# Mutating a nanobody against an Actinomycetes methyltransferase

The target is a methyltransferase family protein from Actinomycetes.

Target sequence: MQPAHAEAGAIRGRVLDAGCGTGEHTLMAAGLGLDATGIDLASRALRTAEDKARVRGRTARFLRYDARELATFSEQFDTALDCGLFHVLGGEVRTAYVAGLRTVLRSGRRCFLLCISDRERGDWGTVHRASRSDVEAAFSDGWRIDSVEPSAIHLIGDPGHVEAWLVALTRT

Starting nanobody, numbered sequentially like the target: EVQLVESGGGLVQAGGSLRLSCAASGSISGIYFAGWYRQAPGKQRVVVASINSNNFSIYSNSVKGRFTISRDNAKNTVYLQMNSLKPEDTAVYYCWLEDDDDDDYWGQGTQVTVSS

This is the structural model for those sequences.
């Protein structure tokens, strides 16, 4: 996934990639010279991310940590990235996650989020497709929604992409 | 066949220290990832500390500055040094590790009780 709407100046300072997978966005931030940390529960993905970091000559931290317990995370960040984590969470778990994101960002700092949109017609299992209003409801307290724009999640295989929302948020 | 054996738990007064050890019995290919978790009475198991393959560690905010996770790959052992213990630290502590072959293991837990 490419943060096409997050220009180089928009991603700043210490970066948290929540649900980083194989680390593409963590490593993108590291390539900009930023202090980047990726967290995920999938150990195999983190190992791949570390290999990619080594091959690309980039320094980033990849840690096994449950993003659903992010409120307990002992560090704070200037930018948070969510590329596909929000849409696998629902109910109270999603609420706890959004609160955790708020605790690890300082006031005025931003989160950039990419989630499967309600415009997507494919079957993606347990993924929660989000309407624009679902996003607005999830971030209604303690956040300012800066933008919600149509975007895509790009896949290596077939079908090649998934309809998505690119959401820019500021912690208030 | 592989078992994680926690040791070092027990009863301690507030302000005291304990060092937990988690040793792998049997043959593992090494320690790739490791962590300590705890479960207080009536609560869910939560992360206390995590350490990656490059010895970067992260802590829950409740223990940062008081607890230190470490590992000794030559001994296939993970440690948790717990200083300045508080009654709130009372819990069963579990170690978890993942070996170099992507197999993971949990310990059976060791009780830590901190009296006021």
């Amino acid at each position: 996934m490419q943060p096409a709407h997050a220009e180089a100046g928009a991603i700043r300072g210490r970066v948290l990639d929540a649900g980083c997978g194989t680390g593409e966005h963590t490593l993108m931030a590291a390539g900009l010279g930023l202090d980047a940390t990726g967290i995920d529960l999938a150990s195999r993905a983190l190992r791949t991310a570390e290999d990619k970091a080594r091959v690309r000559g980039r320094t980033a931290r990849f840690l096994r940590y449950d993003a659903r317990e992010l409120a307990t995370f002992s560090e704070q960040f200037d930018t948070a990235l969510d590329c596909g984590l929000f849409h696998v969470l629902g109910g109270e778990v999603r609420t706890a996650y959004v609160a955790g994101l708020r605790t690890v960002l300082r006031s005025g700092r931003r989160c950039f989020l990419l989630c499967i949109s309600d415009r997507e017609r494919g079957d993606w299992g347990t993924v929660h497709r989000a309407s624009r209003s679902d996003v607005e409801a999830a971030f209604s307290d303690g956040w300012r929604i800066d933008s919600v724009e149509p975007s895509a999640i790009h896949l290596i295989g077939d079908p090649g992409h998934v309809e998505a929302w690119l959401v820019a948020l500021t912690r208030t | 066949e592989v078992q994680l054996v926690e040791s070092g738990g027990g009863l301690v007064q507030a302000g005291g220290s304990l060092r937990l050890s988690c040793a792998a019995s049997g043959s593992i290919s090494g320690i790739y990832f490791a962590g300590w978790y705890r479960q207080a009475p009536g609560k869910q198991r939560v992360v206390v500390a995590s350490i990656n393959s490059n010895n970067f560690s992260i802590y829950s905010n409740s223990v940062k500055g008081r607890f230190t996770i470490s590992r000794d790959n030559a001994k296939n052992t993970v440690y948790l040094q717990m200083n300045s213990l508080k009654p709130e630290d009372t819990a069963v502590y579990y170690c978890w590790l993942e070996d170099d072959d992507d197999d993971d293991y949990w310990g059976q837990g060791t009780q830590v009780t901190v009296s006021s």

Every structure and every effect on binding described here is a computed prediction, and none has been measured.

## Step 1: N52I and D100G

The starting nanobody is our first template. Its N52, in CDR2, hydrogen-bonds to the backbone of the target's F62 and rests against L63, while D100, in CDR3, uses its backbone to bond to the target's R47. In the presence of N52I and D100G, predicted binding appears greatly diminished.

No reliable complex emerges. Branched isoleucine may fit poorly against the target's strand, or glycine may loosen CDR3, but the two cannot be separated.

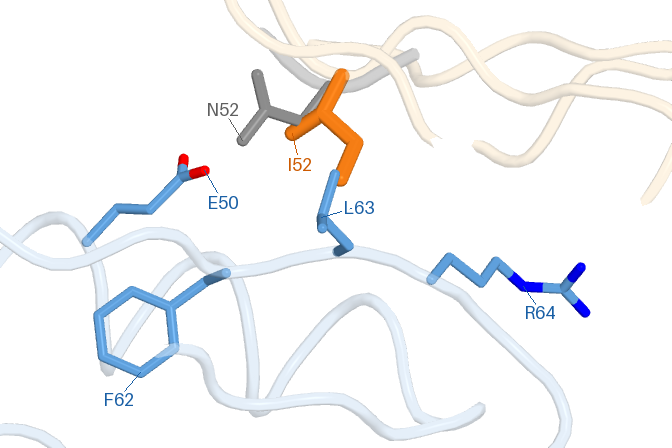
N52I overlaid on the template's pose near E50, F62, L63 and R64, with the old side chain gray, the new one orange and target residues blue. Each close-up shows one of several predicted models, with close polar atoms joined by dashes; the discussion ignores those that don't recur across predictions.

## Step 2: S53R and I58L

In CDR2, S53 hydrogen-bonds to the target's E50, and I58 lies against its L63, Y65, F73 and E75. The short version for S53R with I58L: likely no change in binding.

R53 finds no lasting partner, despite the nearby acid. Leucine keeps the three hydrophobic neighbors, which may be enough to hold this patch. The template stays.

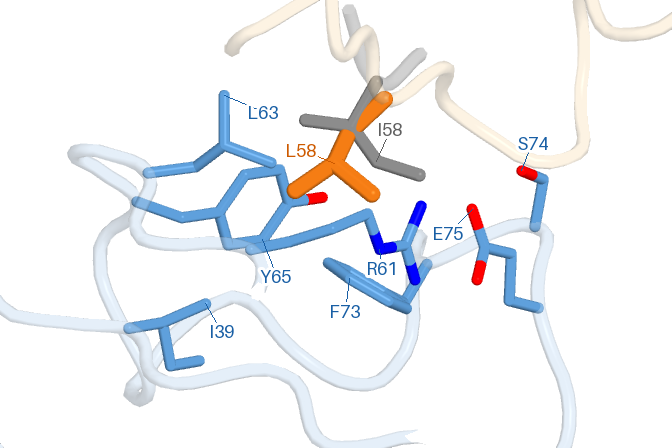
I58L among the target's L63, Y65, F73 and E75.

## Step 3: S53K and I58M

The same serine, bonded to the target's E50, becomes lysine, and the isoleucine on the hydrophobic patch becomes methionine. Following S53K and I58M, the modelled complex is about equally stable.

K53 makes no consistent contact, and M58 shifts onto the target's T37, L63 and F73. The binder's Y32 and Y37 also lose their hydrogen bonds to E50 and R64, suggesting some slack in this interface. Neither mutation is kept.

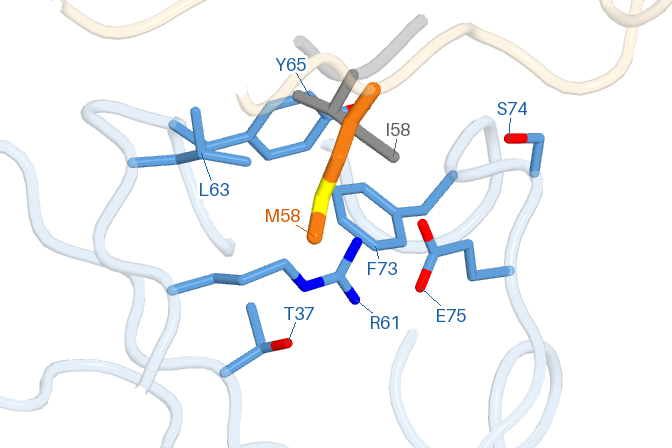
I58M with the target's T37, L63, Y65 and F73.

## Step 4: Y32E and F33E

Both CDR1 aromatics face a target helix: Y32 leans on R47 and hydrogen-bonds to E50, and F33 covers S43 and L46. In comparison to the template, the binder carrying Y32E and F33E shows a large loss of predicted affinity.

Its position on the target becomes uncertain. Placing a charge against the greasy L46 is a plausible cause, though either glutamate could contribute.

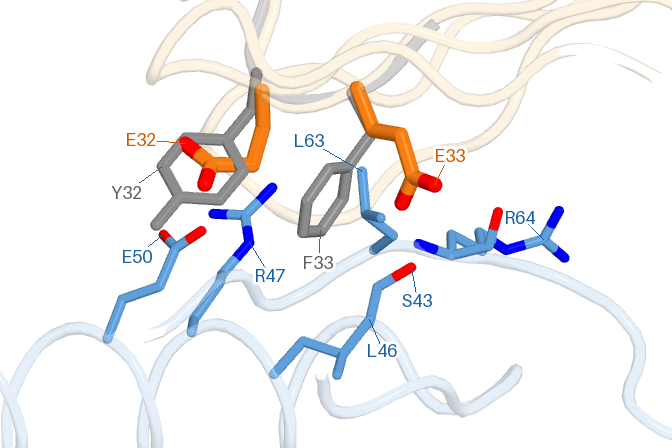
Y32E and F33E overlaid on the template's pose beside the target's S43, L46, R47 and E50.

## Step 5: N54Q and I58V

The binder's N54 only grazes the target's E50, while I58 sits on L63, Y65, F73 and E75. Versus the template, the N54Q/I58V variant is predicted to be the stronger binder.

Q54 has no persistent contact, and V58 keeps L63, Y65 and F73 while letting go of E75. A compact side chain may suit the patch, but the contacts do not really explain the gain. This variant becomes the template.

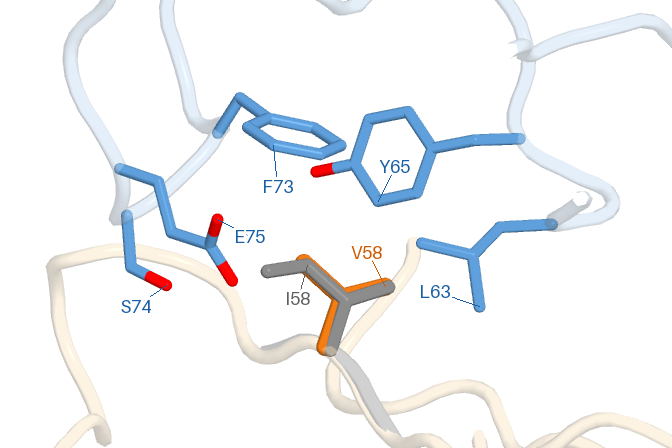
I58V against the target's L63, Y65 and F73.

## Step 6: Y32D and N52S

Y32 contacts the target's R47 and E50, and N52 holds the backbone of F62 and touches L63. With Y32D and N52S in place, the binder is predicted to outperform the template.

D32 stays against R47 and now forms a salt bridge with it, whereas S52 only brushes E50, F62 and L63. The charge pair is the most visible explanation, although the serine may help too. Both mutations are carried forward.

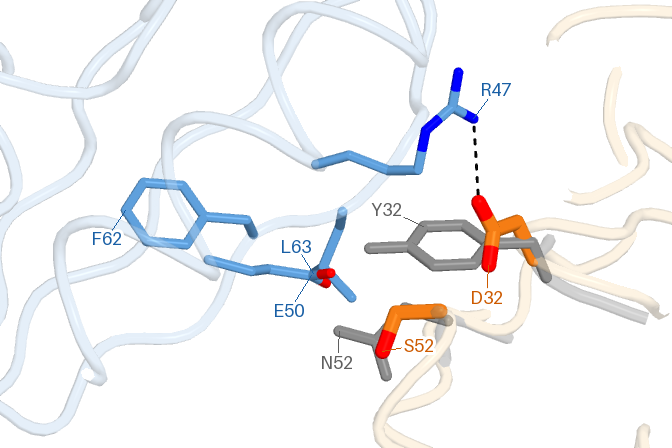
Y32D and N52S near the target's R47, E50, F62 and L63.

## Step 7: S50T

The binder's S50 hydrogen-bonds to the backbone of the target's R64. In the presence of S50T, predicted binding appears unaffected.

Threonine loses that bond and only skims R64 and Y65. Meanwhile the binder's Q54 picks up bonds to the backbone of the target's A60 and F62, which may compensate. The template keeps its serine.

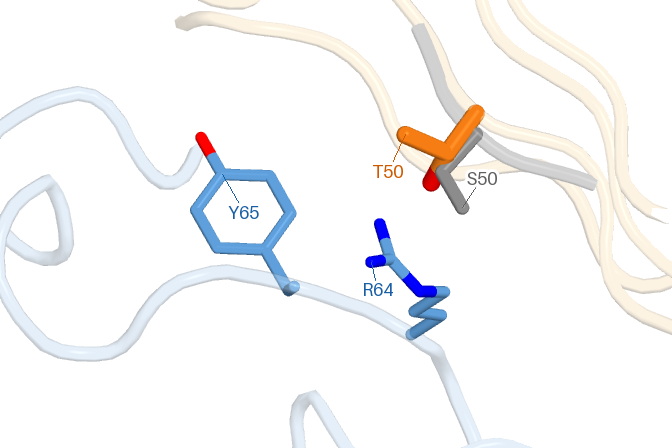
S50T beside the target's R64 and Y65.

## Step 8: S50L and D100T

Here S50, with its bond to the target's R64 backbone, is changed along with D100, which now makes only glancing contact with R47. The short version for S50L with D100T: likely much worse binding.

There is no trustworthy pose to inspect. Leucine may be too bulky for a site that accepts serine and threonine. However, both variants that replace D100 have fared badly, so that mutation is also suspect.

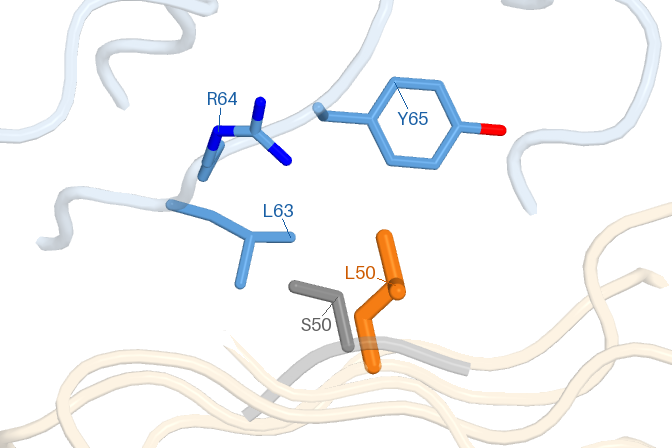
S50L with the target's L63, R64 and Y65.

## Step 9: D32R and V58L

D32 forms a salt bridge with the target's R47, and V58 rests on L63, Y65 and F73. Following D32R and V58L, the modelled complex is far less stable.

R32 reaches the target's E50 and the backbone of S43, but brings its positive charge close to R47. The binder's S50 and S53 lose their hydrogen bonds. L58 still covers its patch and was tolerated in step 2, so repulsion at position 32 is the likelier cause.

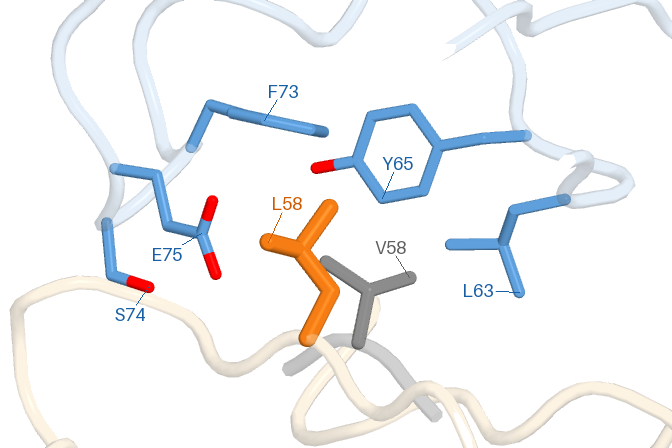
V58L among the target's L63, Y65, F73 and E75.

## Step 10: S52R and D99T

Both old residues touch the target lightly, S52 at E50, F62 and L63, and D99 at R47. In comparison to the template, the binder carrying S52R and D99T shows a steep drop in predicted affinity.

The prediction yields no dependable binding mode. Arginine could crowd the gap between the target's helix and strand, and D99T removes a negative charge near R47. Either might be responsible.

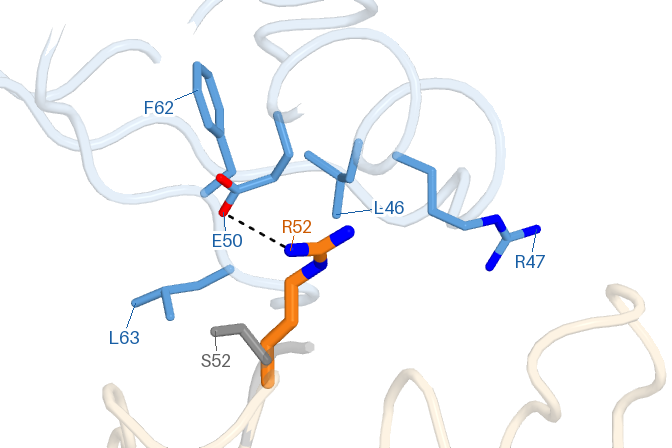
S52R near the target's L46, R47, E50, F62 and L63.

## Step 11: F33Y and S52A

F33 lies on the target's S43 and L46, and S52 sits loosely by E50, F62 and L63. Versus the template, the F33Y/S52A variant is probably a much weaker binder.

Adding one hydroxyl and removing another is enough to leave the pose unresolved. The ring may have no room for a polar tip, or the serine may matter more than its sparse contacts suggest.

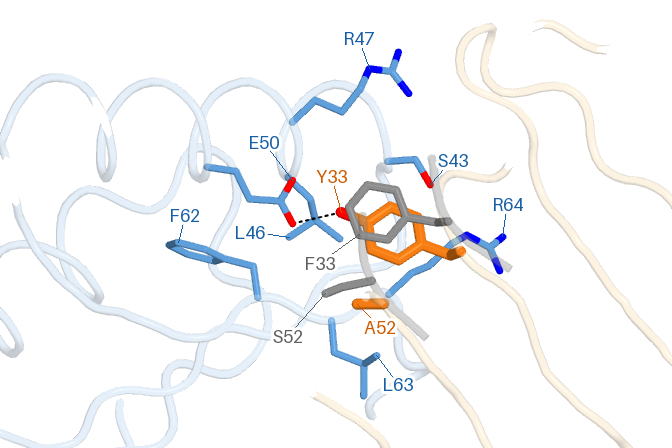
F33Y and S52A with the target's S43, L46, E50, F62 and L63.

## Step 12: E98D

In CDR3, E98 touches the target's S43 and hydrogen-bonds to it. With E98D in place, the binder is expected to outperform the template.

D98 keeps that bond and forms salt bridges with the target's R47 and R64. The binder's D104 also pairs with R64, while its Y37 lets go. Since the charge is unchanged, the benefit probably comes from the shorter side chain positioning it better. E98D joins the template.

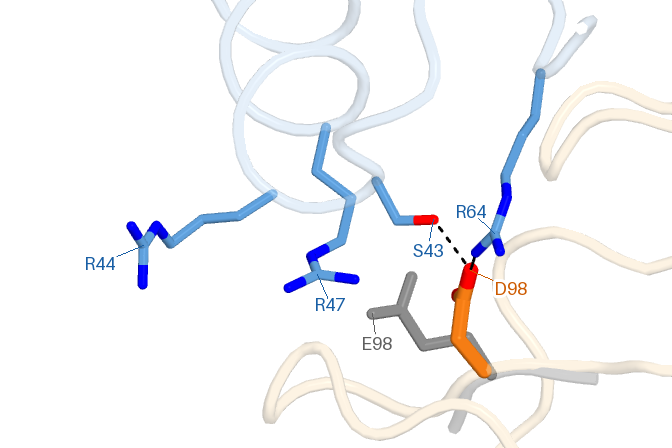
E98D among the target's S43, R44, R47 and R64.

## Step 13: D32S and F33V

D32 pairs with the target's R47, and F33 now spans S43, L46, E50 and R64. In the presence of D32S and F33V, predicted binding appears sharply diminished.

No convincing complex forms. Serine cannot make the salt bridge and valine offers much less surface than phenylalanine, so both may contribute.

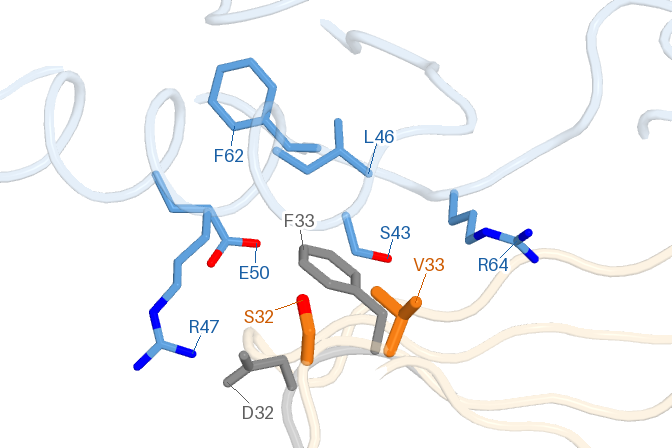
D32S and F33V near the target's S43, L46, R47, E50 and R64.

## Step 14: D32Y

This mutation swaps the aspartate paired with the target's R47 for the original tyrosine. The short version for D32Y: likely far worse binding.

Y32 lies against R47 and E50 and regains its hydrogen bond to E50, but the salt bridge is gone. As a lone mutation, this shows that the template favors aspartate here, probably for its charge. Step 4 leaves open whether glutamate could serve, because F33 changed with it.

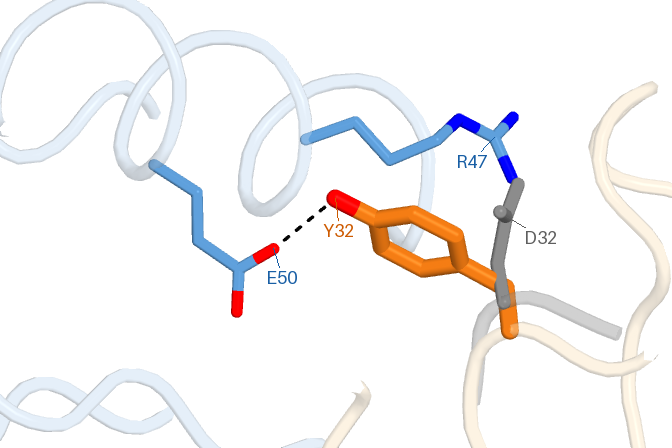
D32Y beside the target's R47 and E50.

## Step 15: Y59N

The binder's Y59 hydrogen-bonds to the target's S74 through its main chain. Following Y59N, the complex is predicted to be about as stable as before.

N59 makes the same bonds, as expected when the side chain is not involved. The binder's D98 and D104 lose their bridges to the target's R64 without evident cost, so those may be a minor part of the gain in step 12. The template is unchanged.

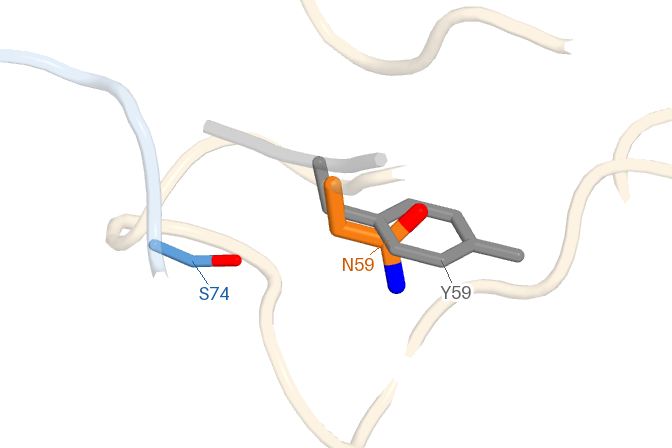
Y59N next to the target's S74.

## Step 16: S53H

S53 still makes its hydrogen bond to the target's E50. In comparison to the template, the binder carrying S53H shows no real change in predicted affinity.

Histidine touches and hydrogen-bonds to both R47 and E50, yet the extra contacts bring no advantage. Together with steps 2 and 3, this suggests a permissive position. Serine stays.

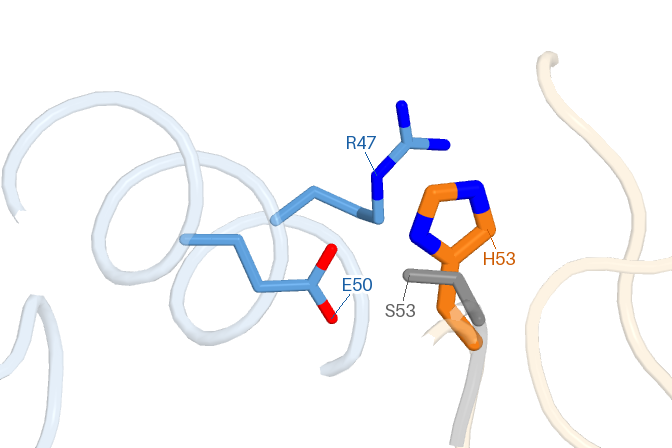
S53H with the target's R47 and E50.

## Step 17: S52T and D104T

S52 lightly touches the target's E50, F62 and L63, and D104 forms a salt bridge with R64. Versus the template, the S52T/D104T variant is predicted to bind much more weakly.

The pose cannot be assigned with confidence. Losing the bridge alone is an unconvincing explanation after step 15. Branching at position 52 or reduced negative charge in CDR3 might matter more.

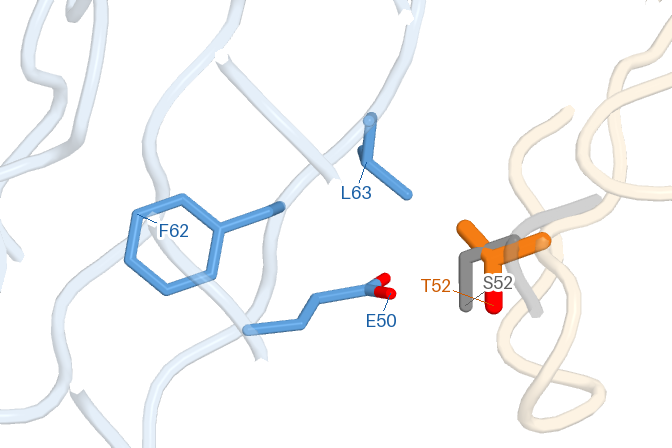
S52T near the target's E50, F62 and L63.

## Step 18: D102W

The binder's D102 rests on the target's R44, bonds to its backbone, and forms salt bridges with R44 and R47. With D102W in place, the binder roughly matches the template in predicted binding.

Tryptophan retains only the packing against R44. An aromatic ring against arginine may offset the lost bridges, or the other aspartates may suffice. The mutation is not kept.

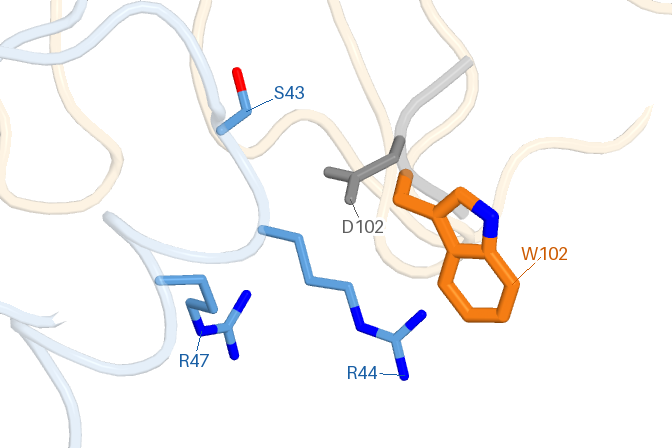
D102W beside the target's S43, R44 and R47.

## What this target wants from a binder

The best design is the template from step 12, carrying Y32D, N52S, N54Q, I58V and E98D. It is predicted to bind far better than the starting nanobody, with a confidently modelled interface.

Final sequence: EVQLVESGGGLVQAGGSLRLSCAASGSISGIDFAGWYRQAPGKQRVVVASISSQNFSVYSNSVKGRFTISRDNAKNTVYLQMNSLKPEDTAVYYCWLDDDDDDDYWGQGTQVTVSS

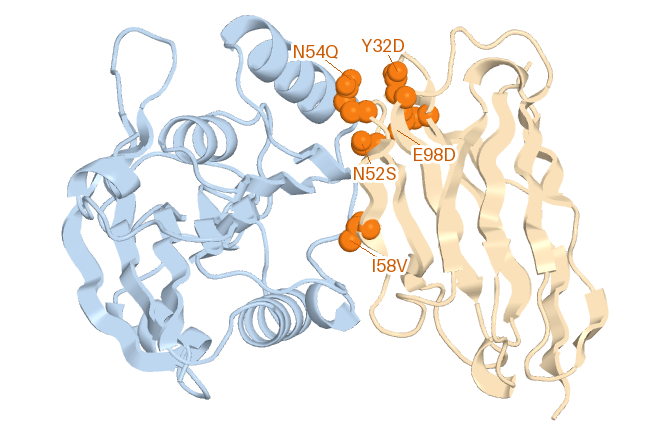
The final complex, with the target pale blue, the binder pale orange and the mutated side chains as orange spheres.

Above all, the predictions favor short acidic side chains facing the target's R47. Aspartate at binder positions 32 and 98 has the clearest support, each from a single mutation. Tyrosine at 32 is disfavored, and so, probably, is a positive charge. Position 102 is more forgiving, but every pair that removed D99, D100 or D104 fared badly.

Hydrophobic contact comes from the binder's F33, over the target's L46, and from position 58, on L63, Y65 and F73. The predictions favor keeping phenylalanine at 33 and an aliphatic residue at 58, with valine in the best design. Small polar residues look safest at 50 and 52, though the setbacks at 33, 50 and 52 all involved a second mutation.

Positions 53 and 59 tolerate change, the latter apparently because its backbone does the bonding to the target's S74. The binder's V47, F56, N61, K64 and W96 also line the interface but remain untested. Overall, the predictions favor well-placed negative charge and a snug hydrophobic fit over simply adding contacts.